# A minibinder against the molybdopterin synthase sulfur carrier subunit

We start with an 83-residue minibinder that lays two helices across the strands and neighboring loops of its target, the molybdopterin synthase sulfur carrier subunit.

Here is the starting design: NSSSSSSEEARKLLEKIIDKIEDLPELLQILIDEVEDAVKNGASPAEMRKLTRNIRYTIGNMKDYLKVIKKEFKEFLRLLAKQ

And here is the target: MHVVVKLFAQYREGRFKVEERNYAIGTTAQMVIDLLELESVSPLGVLMVNNKHVEPSYCLQEGDVIALFPKVGGG

Backbone model:
Amino acid sequence: MHVVVKLFAQYREGRFKVEERNYAIGTTAQMVIDLLELESVSPLGVLMVNNKHVEPSYCLQEGDVIALFPKVGGG
Amino acid sequence: NSSSSSSEEARKLLEKIIDKIEDLPELLQILIDEVEDAVKNGASPAEMRKLTRNIRYTIGNMKDYLKVIKKEFKEFLRLLAKQ
């Protein structure tokens, strides 16, 4: 199953901006977040698939575009 | 590892700043697309309330993102002043 992954802000550092990834059927948005180890960098801020907000439990579909934006702390 | 390393540091910081600046119009376009889709699909009052909450949350993240950009730009200016 092919999914386009877009990473924003500090999620990009040491990774990529946009990459096509191949995931098993049944992969959820949360599983992608876990596989990329994004929450070790920063908590999730915005999660969208095909330009719509989804819950982390959303099951990804062939050709989905997932956009992952970290929660940017006040500092 | 010469005196040119602060110029390289400044360039890398500027590239990060530009990347972050470009993220904001992209997020805004995503929000616009989500609103257009909700209108096209005749979203219910409950769906519109959820959409409004999600938009407010996303805008809050964008504001925090702008604060980071401002801090980084001030640091970039500081690095330039050392030239």

On helix 1, binder L27 and I30 meet target F69 and M48, flanked by acidic side chains that reach target K6, R12, K52 and H53. Helix 2 runs from target E55 past V46 to V72. Every structure and outcome you will see is computed, and none is measured. Each trial makes one or two swaps in the best design so far, which we call the baseline.

## The hydrophobic face and its borders

Trial 1 pairs T58→Y with V68→I. Binder T58 rests on target V46 and hydrogen-bonds to H53, while binder V68 touches target V72. The model says these swaps weaken the interface. It finds no reliable pose, so crowding by the bulkier side chains is only a guess.

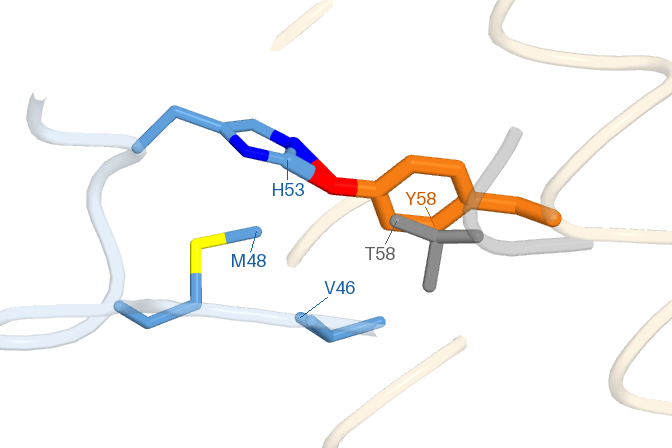
T58→Y near target V46, M48 and H53, with the old side chain gray, the new one orange and target residues blue. Only one of the repeated predictions is pictured each time, with dashes for its possible hydrogen bonds; only those that persist from model to model count as bonds in the text.

Trial 2 makes E26→Y and Y65→F. Binder E26 forms a salt bridge with target K6 and touches F8, and binder Y65 lies against target A9, F69 and V72. This variant is predicted to engage the target less strongly than the baseline does. Its placement is uncertain, and we cannot tell which swap is responsible.

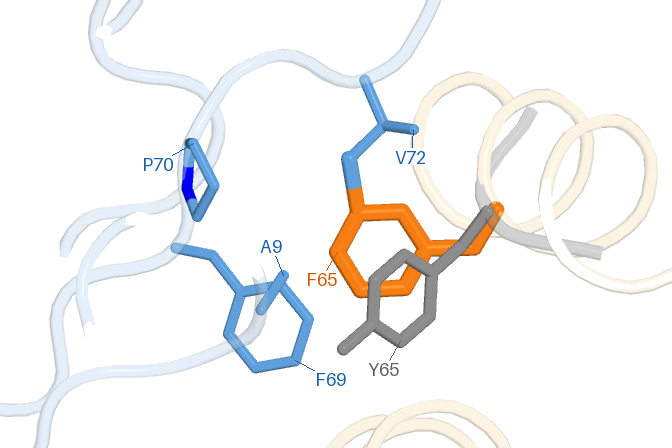
Y65→F beside target A9, F69, P70 and V72.

Trial 3 is I30→M, at a position that touches target M48 and N51. The thing to know about this swap is that it greatly strengthens the predicted interaction. Methionine keeps both contacts and adds target F69, probably because its longer, flexible chain reaches further across the hydrophobic patch. Elsewhere, binder N61 trades target V46 for a hydrogen bond to the P70 backbone, and some polar contacts disappear. M30 joins the baseline.

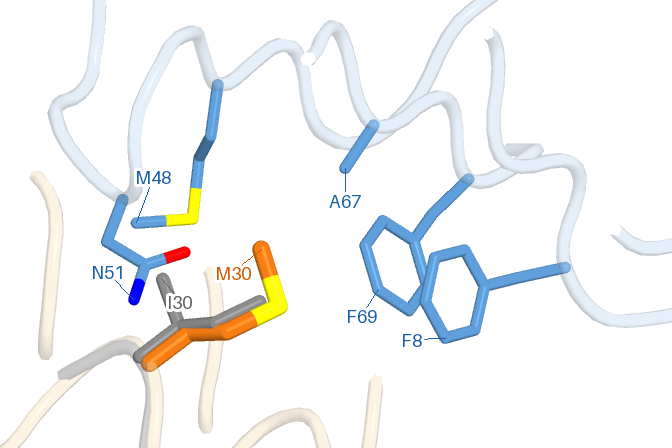
I30→M among target F8, M48, N51, A67 and F69.

## Along helix 1 and around target H53

Trial 4 makes E34→M. The glutamate lies against target K52 and H53, hydrogen-bonding to both the backbone and side chain of that histidine. Given this swap, predicted binding drops sharply. No dependable pose emerges, but methionine is unlikely to replace those bonds.

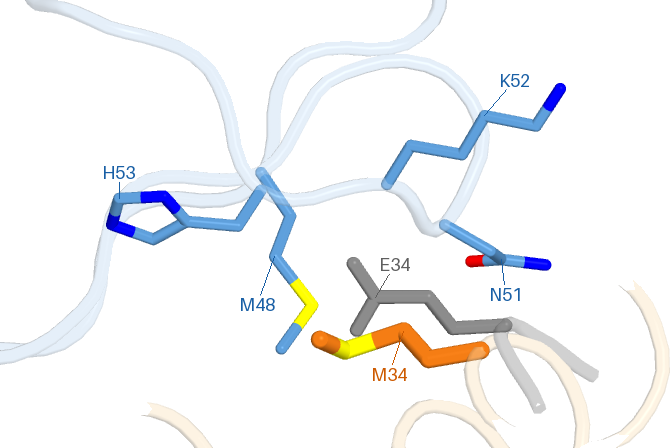
E34→M beside target M48, N51, K52 and H53.

Trial 5 combines D19→M and N54→D. In the baseline, binder D19 forms salt bridges with target R12 and K17, plus a backbone hydrogen bond with R12. Binder N54 touches target H53. We try the pair, and binding holds about steady, per the model. M19 leans on target R12 and D54 stays against target H53, which suggests those salt bridges are replaceable. The baseline stays.

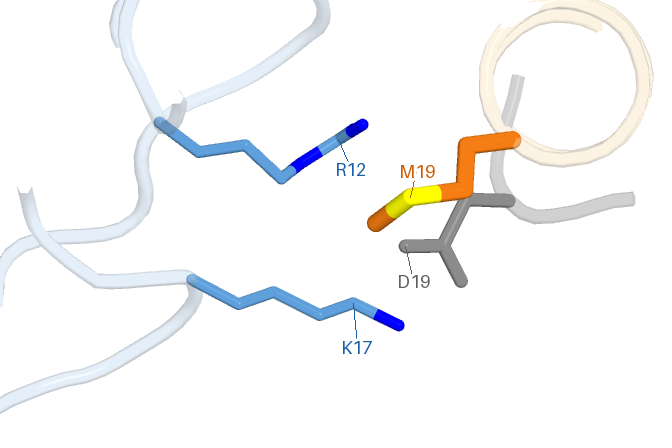
D19→M near target R12 and K17.

Trial 6 makes D19→G, again opposite target R12 and K17, and M30→T, where methionine touches target M48, N51 and F69. The model says the interface weakens greatly. Glycine keeps only the backbone bond, and threonine loses target F69. Poorer hydrophobic coverage is a plausible cause, though glycine may also loosen the helix.

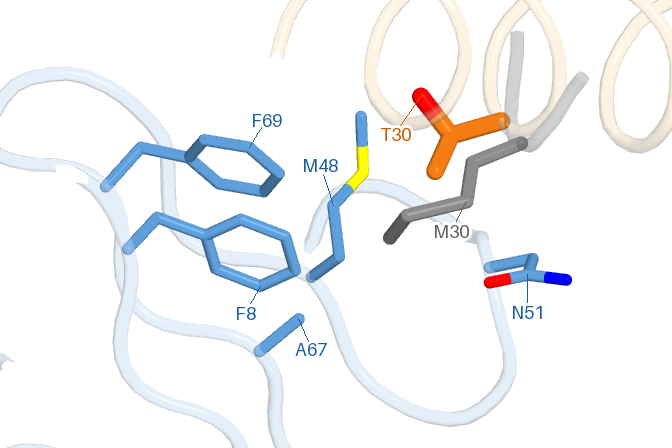
M30→T among target F8, M48, N51, A67 and F69.

Trial 7 pairs D19→K, reversing the charge that faces target R12 and K17, with N54→D against target H53. This variant is predicted to engage the target more strongly than the baseline does. K19 keeps the backbone bond, D54 keeps its contact, and binder D23 and E26 now pair with target K17. Only position 19 differs from trial 5, so lysine outperforms methionine here, perhaps by rearranging nearby charge pairs. Both swaps carry forward.

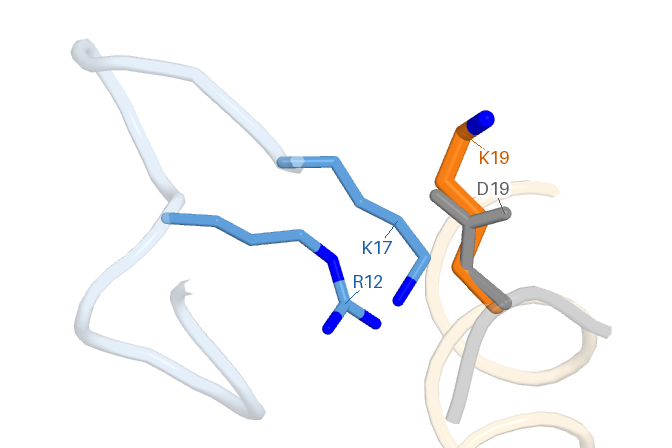
D19→K near target R12 and K17.

## Helix 2 and the target's tail

Trial 8 makes N61→V and D64→M. Binder N61 hydrogen-bonds to the target backbone at P70 and V72, while binder D64 just grazes target V72. What matters about this pair is that it strengthens the modelled interaction. V61 settles on target G45 and V46, and M64 only brushes target V72 and G73. Binder L27 gains target V46 and binder Y65 bonds to the target P70 backbone, although K19's backbone bond and the bridges to target K17 go. Better packing around target V46 may explain the gain, but we cannot credit either swap alone. Both enter the baseline.

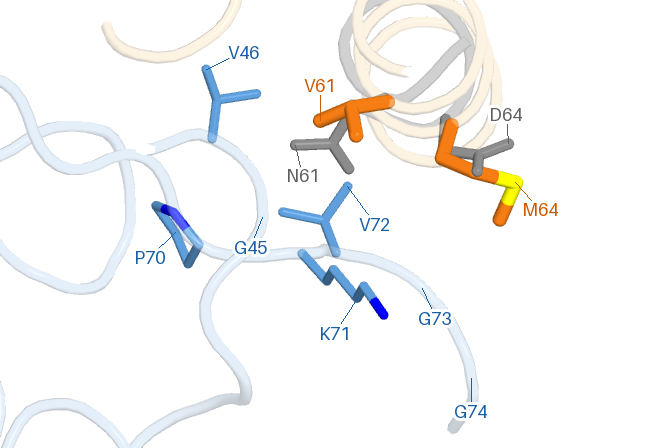
N61→V and D64→M beside target G45, V46 and P70 through G74.

Trial 9 is K71→S, at a binder lysine with no lasting target contact. With this swap, expected binding stays about level. Serine finds no steady partner either, as suits a position outside the interface, and we keep the baseline.

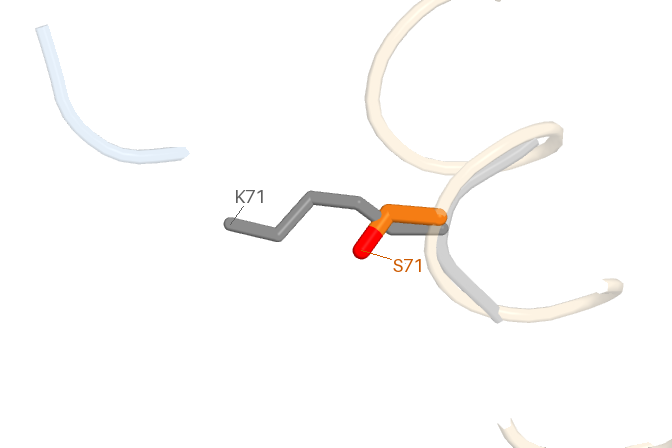
Binder K71→S, with no target residue close enough to draw.

## The target loops at H53 and V72

Trial 10 combines binder K71→S, away from the interface, with E34→Y, replacing the glutamate bonded to target H53. We try both, and binding falls steeply, per the model. Y34 touches target N51, K52 and H53 without those hydrogen bonds, and S71 remains unengaged. Trial 9 points our suspicion toward the tyrosine.

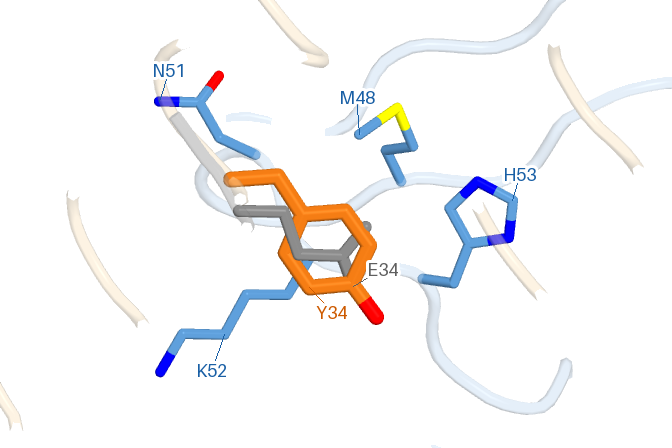
E34→Y beside target M48, N51, K52 and H53.

Trial 11 makes E34→Y alone, at the same site against target K52 and H53. The model says this swap greatly weakens the interface by itself. Tyrosine touches only target N51 and K52. As in trial 10, binder K50 loses its salt bridge to target E55 and binder T58 leaves target V46, so the glutamate seems to hold neighboring contacts in place too.

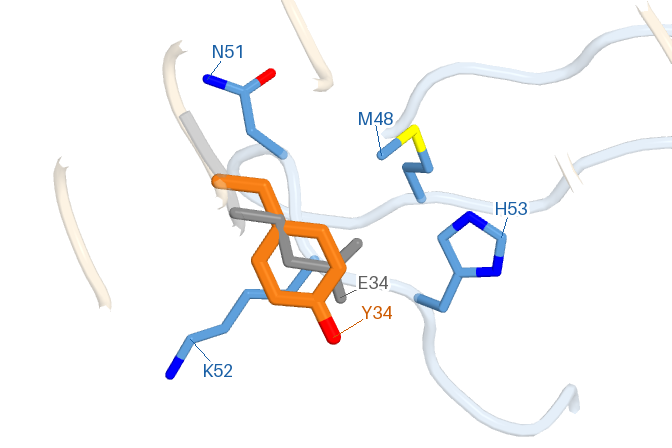
E34→Y with target M48, N51, K52 and H53 drawn.

Trial 12 makes Y65→F and V68→A. Both binder residues touch target V72, and the tyrosine also meets target A9 and bonds to the P70 backbone. This variant is predicted to engage the target less strongly than the baseline does. F65 contacts target A9, P70 and V72 but has no hydroxyl for the bond, and A68 hardly reaches target V72. Either loss could account for the result.

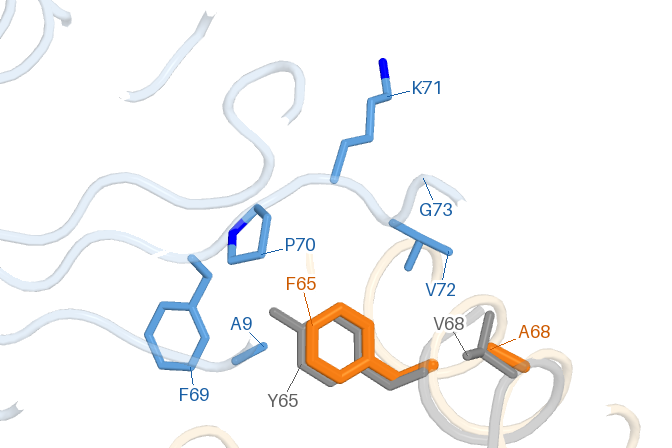
Y65→F and V68→A near target A9 and F69 through G73.

Trial 13 pairs E34→Y with T58→S. Both old side chains hydrogen-bond to target H53, and the threonine also touches target V46. The thing to know here is that the predicted interaction becomes much weaker. Serine keeps its bond but loses target V46, while Y34 lies against target M48, K52 and H53 without hydrogen bonds. Given trial 11, the tyrosine is probably explanation enough.

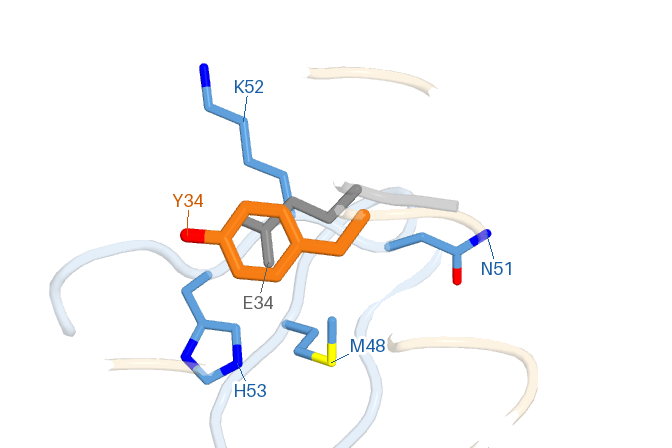
E34→Y near target M48, N51, K52 and H53.

Trial 14 combines E34→Y and Y65→F, replacing the side chains that bond to target H53 and P70, respectively. Given these swaps, computed binding drops sharply. Both rings make broad contact, Y34 with target M48 and N51 through H53, and F65 with target A9, F69, P70, V72 and G73. Apparently the extra packing cannot repay the missing hydrogen bonds.

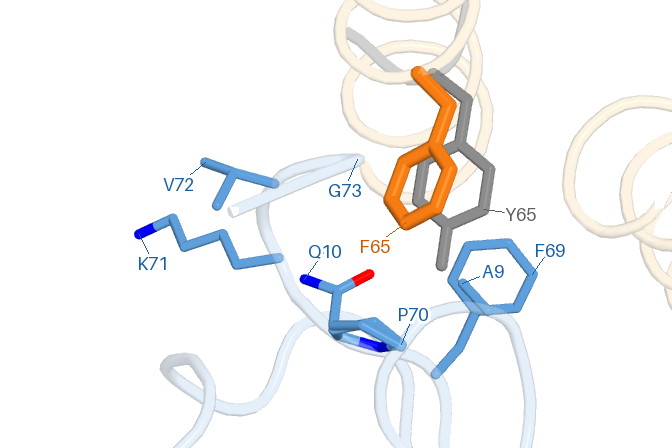
Y65→F among target A9, Q10 and F69 through G73.

## The far end of helix 2 and the acids of helix 1

Trial 15 is E72→N, at a binder glutamate with no regular partner on the target. We try it, and binding drops, per the model. N72 grazes target G75, while binder L27 loses target V46 and binder V68 loses target V72. The contacts do not explain why so peripheral a swap has these effects.

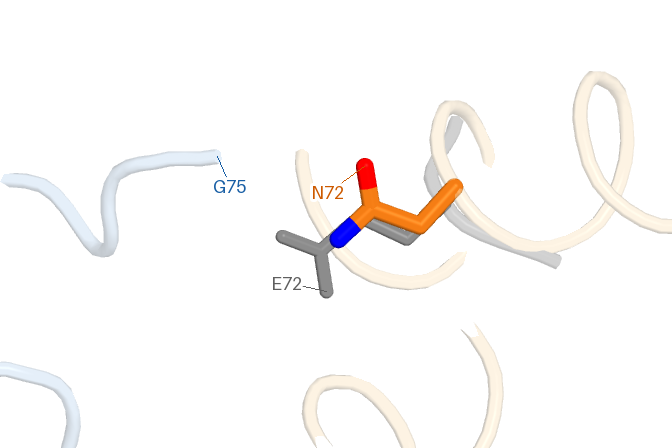
Binder E72→N near target G75.

Trial 16 makes D23→W and E26→L. Both acids touch target F8. Binder D23 also bonds to the target A9 backbone and pairs with R12, while binder E26 pairs with target K6. The model says these swaps weaken the interface severely, and it cannot place the binder with confidence. Lost charge pairing and the bulk of tryptophan are both plausible causes.

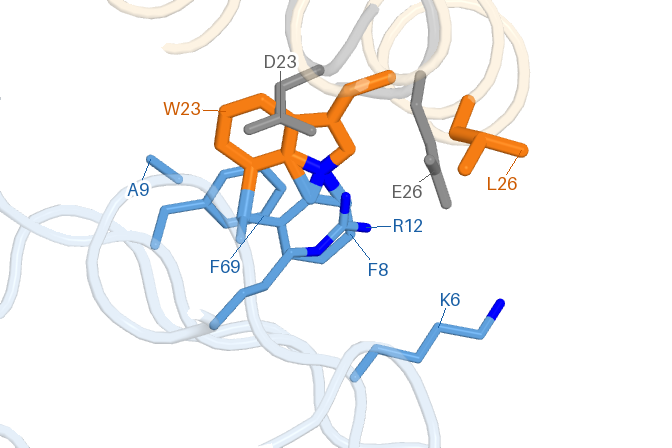
D23→W and E26→L beside target K6, F8, A9, R12 and F69.

Trial 17 pairs D33→I with E34→D, where the old side chains hydrogen-bond to target N51 and H53, respectively. This variant is predicted to engage the target far less strongly than the baseline does. I33 touches target N51 without the bond, and D34 reaches only target N51 and K52. Aspartate keeps the charge but seems too short for target H53, though the isoleucine may share the blame.

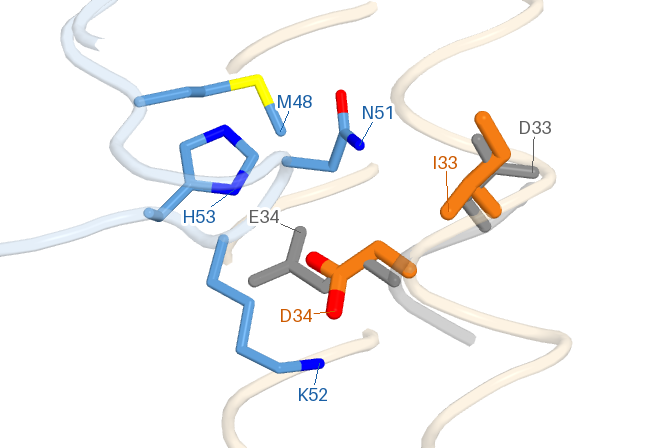
D33→I and E34→D beside target M48, N51, K52 and H53.

## The whole interface

The best design is the one from trial 8, carrying D19→K, I30→M, N54→D, N61→V and D64→M. It is predicted to bind far more strongly than the start, with a confidently modelled interface.

Here is its sequence: NSSSSSSEEARKLLEKIIKKIEDLPELLQMLIDEVEDAVKNGASPAEMRKLTRDIRYTIGVMKMYLKVIKKEFKEFLRLLAKQ

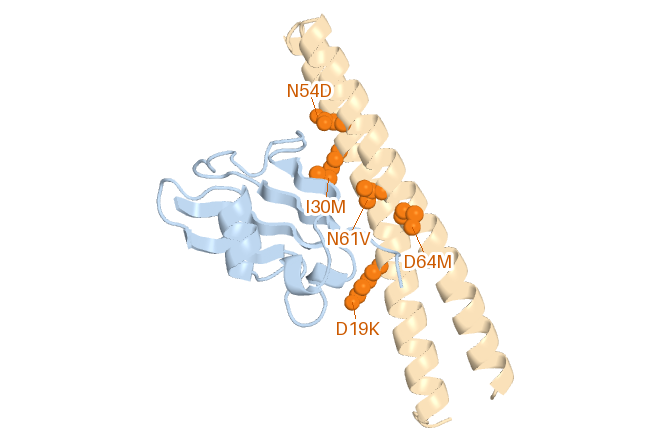
The final complex, with the target pale blue, the binder pale orange and side chains that differ from the start as orange spheres.

So what does this target want? At the center, the predictions favor hydrophobic side chains: methionine at binder position 30, reaching target M48 and F69, with leucine at 27 and probably valine at 61 covering target V46. The evidence for binder K19, D54 and M64 is less direct, since each arrives in a pair and only D54 keeps a firm contact.

Around that center, the predictions favor precisely placed polar groups. The clearest is glutamate at binder position 34, hydrogen-bonded to target H53. Paired swaps also support keeping acids at binder 23 and 26 for target R12 and K6, threonine at 58 for target V46 and H53, and tyrosine at 65 with valine at 68 for target P70 and V72. What they advise against is shortening the side chain at 30, replacing the glutamate at 34, or trading these polar anchors for hydrophobic bulk.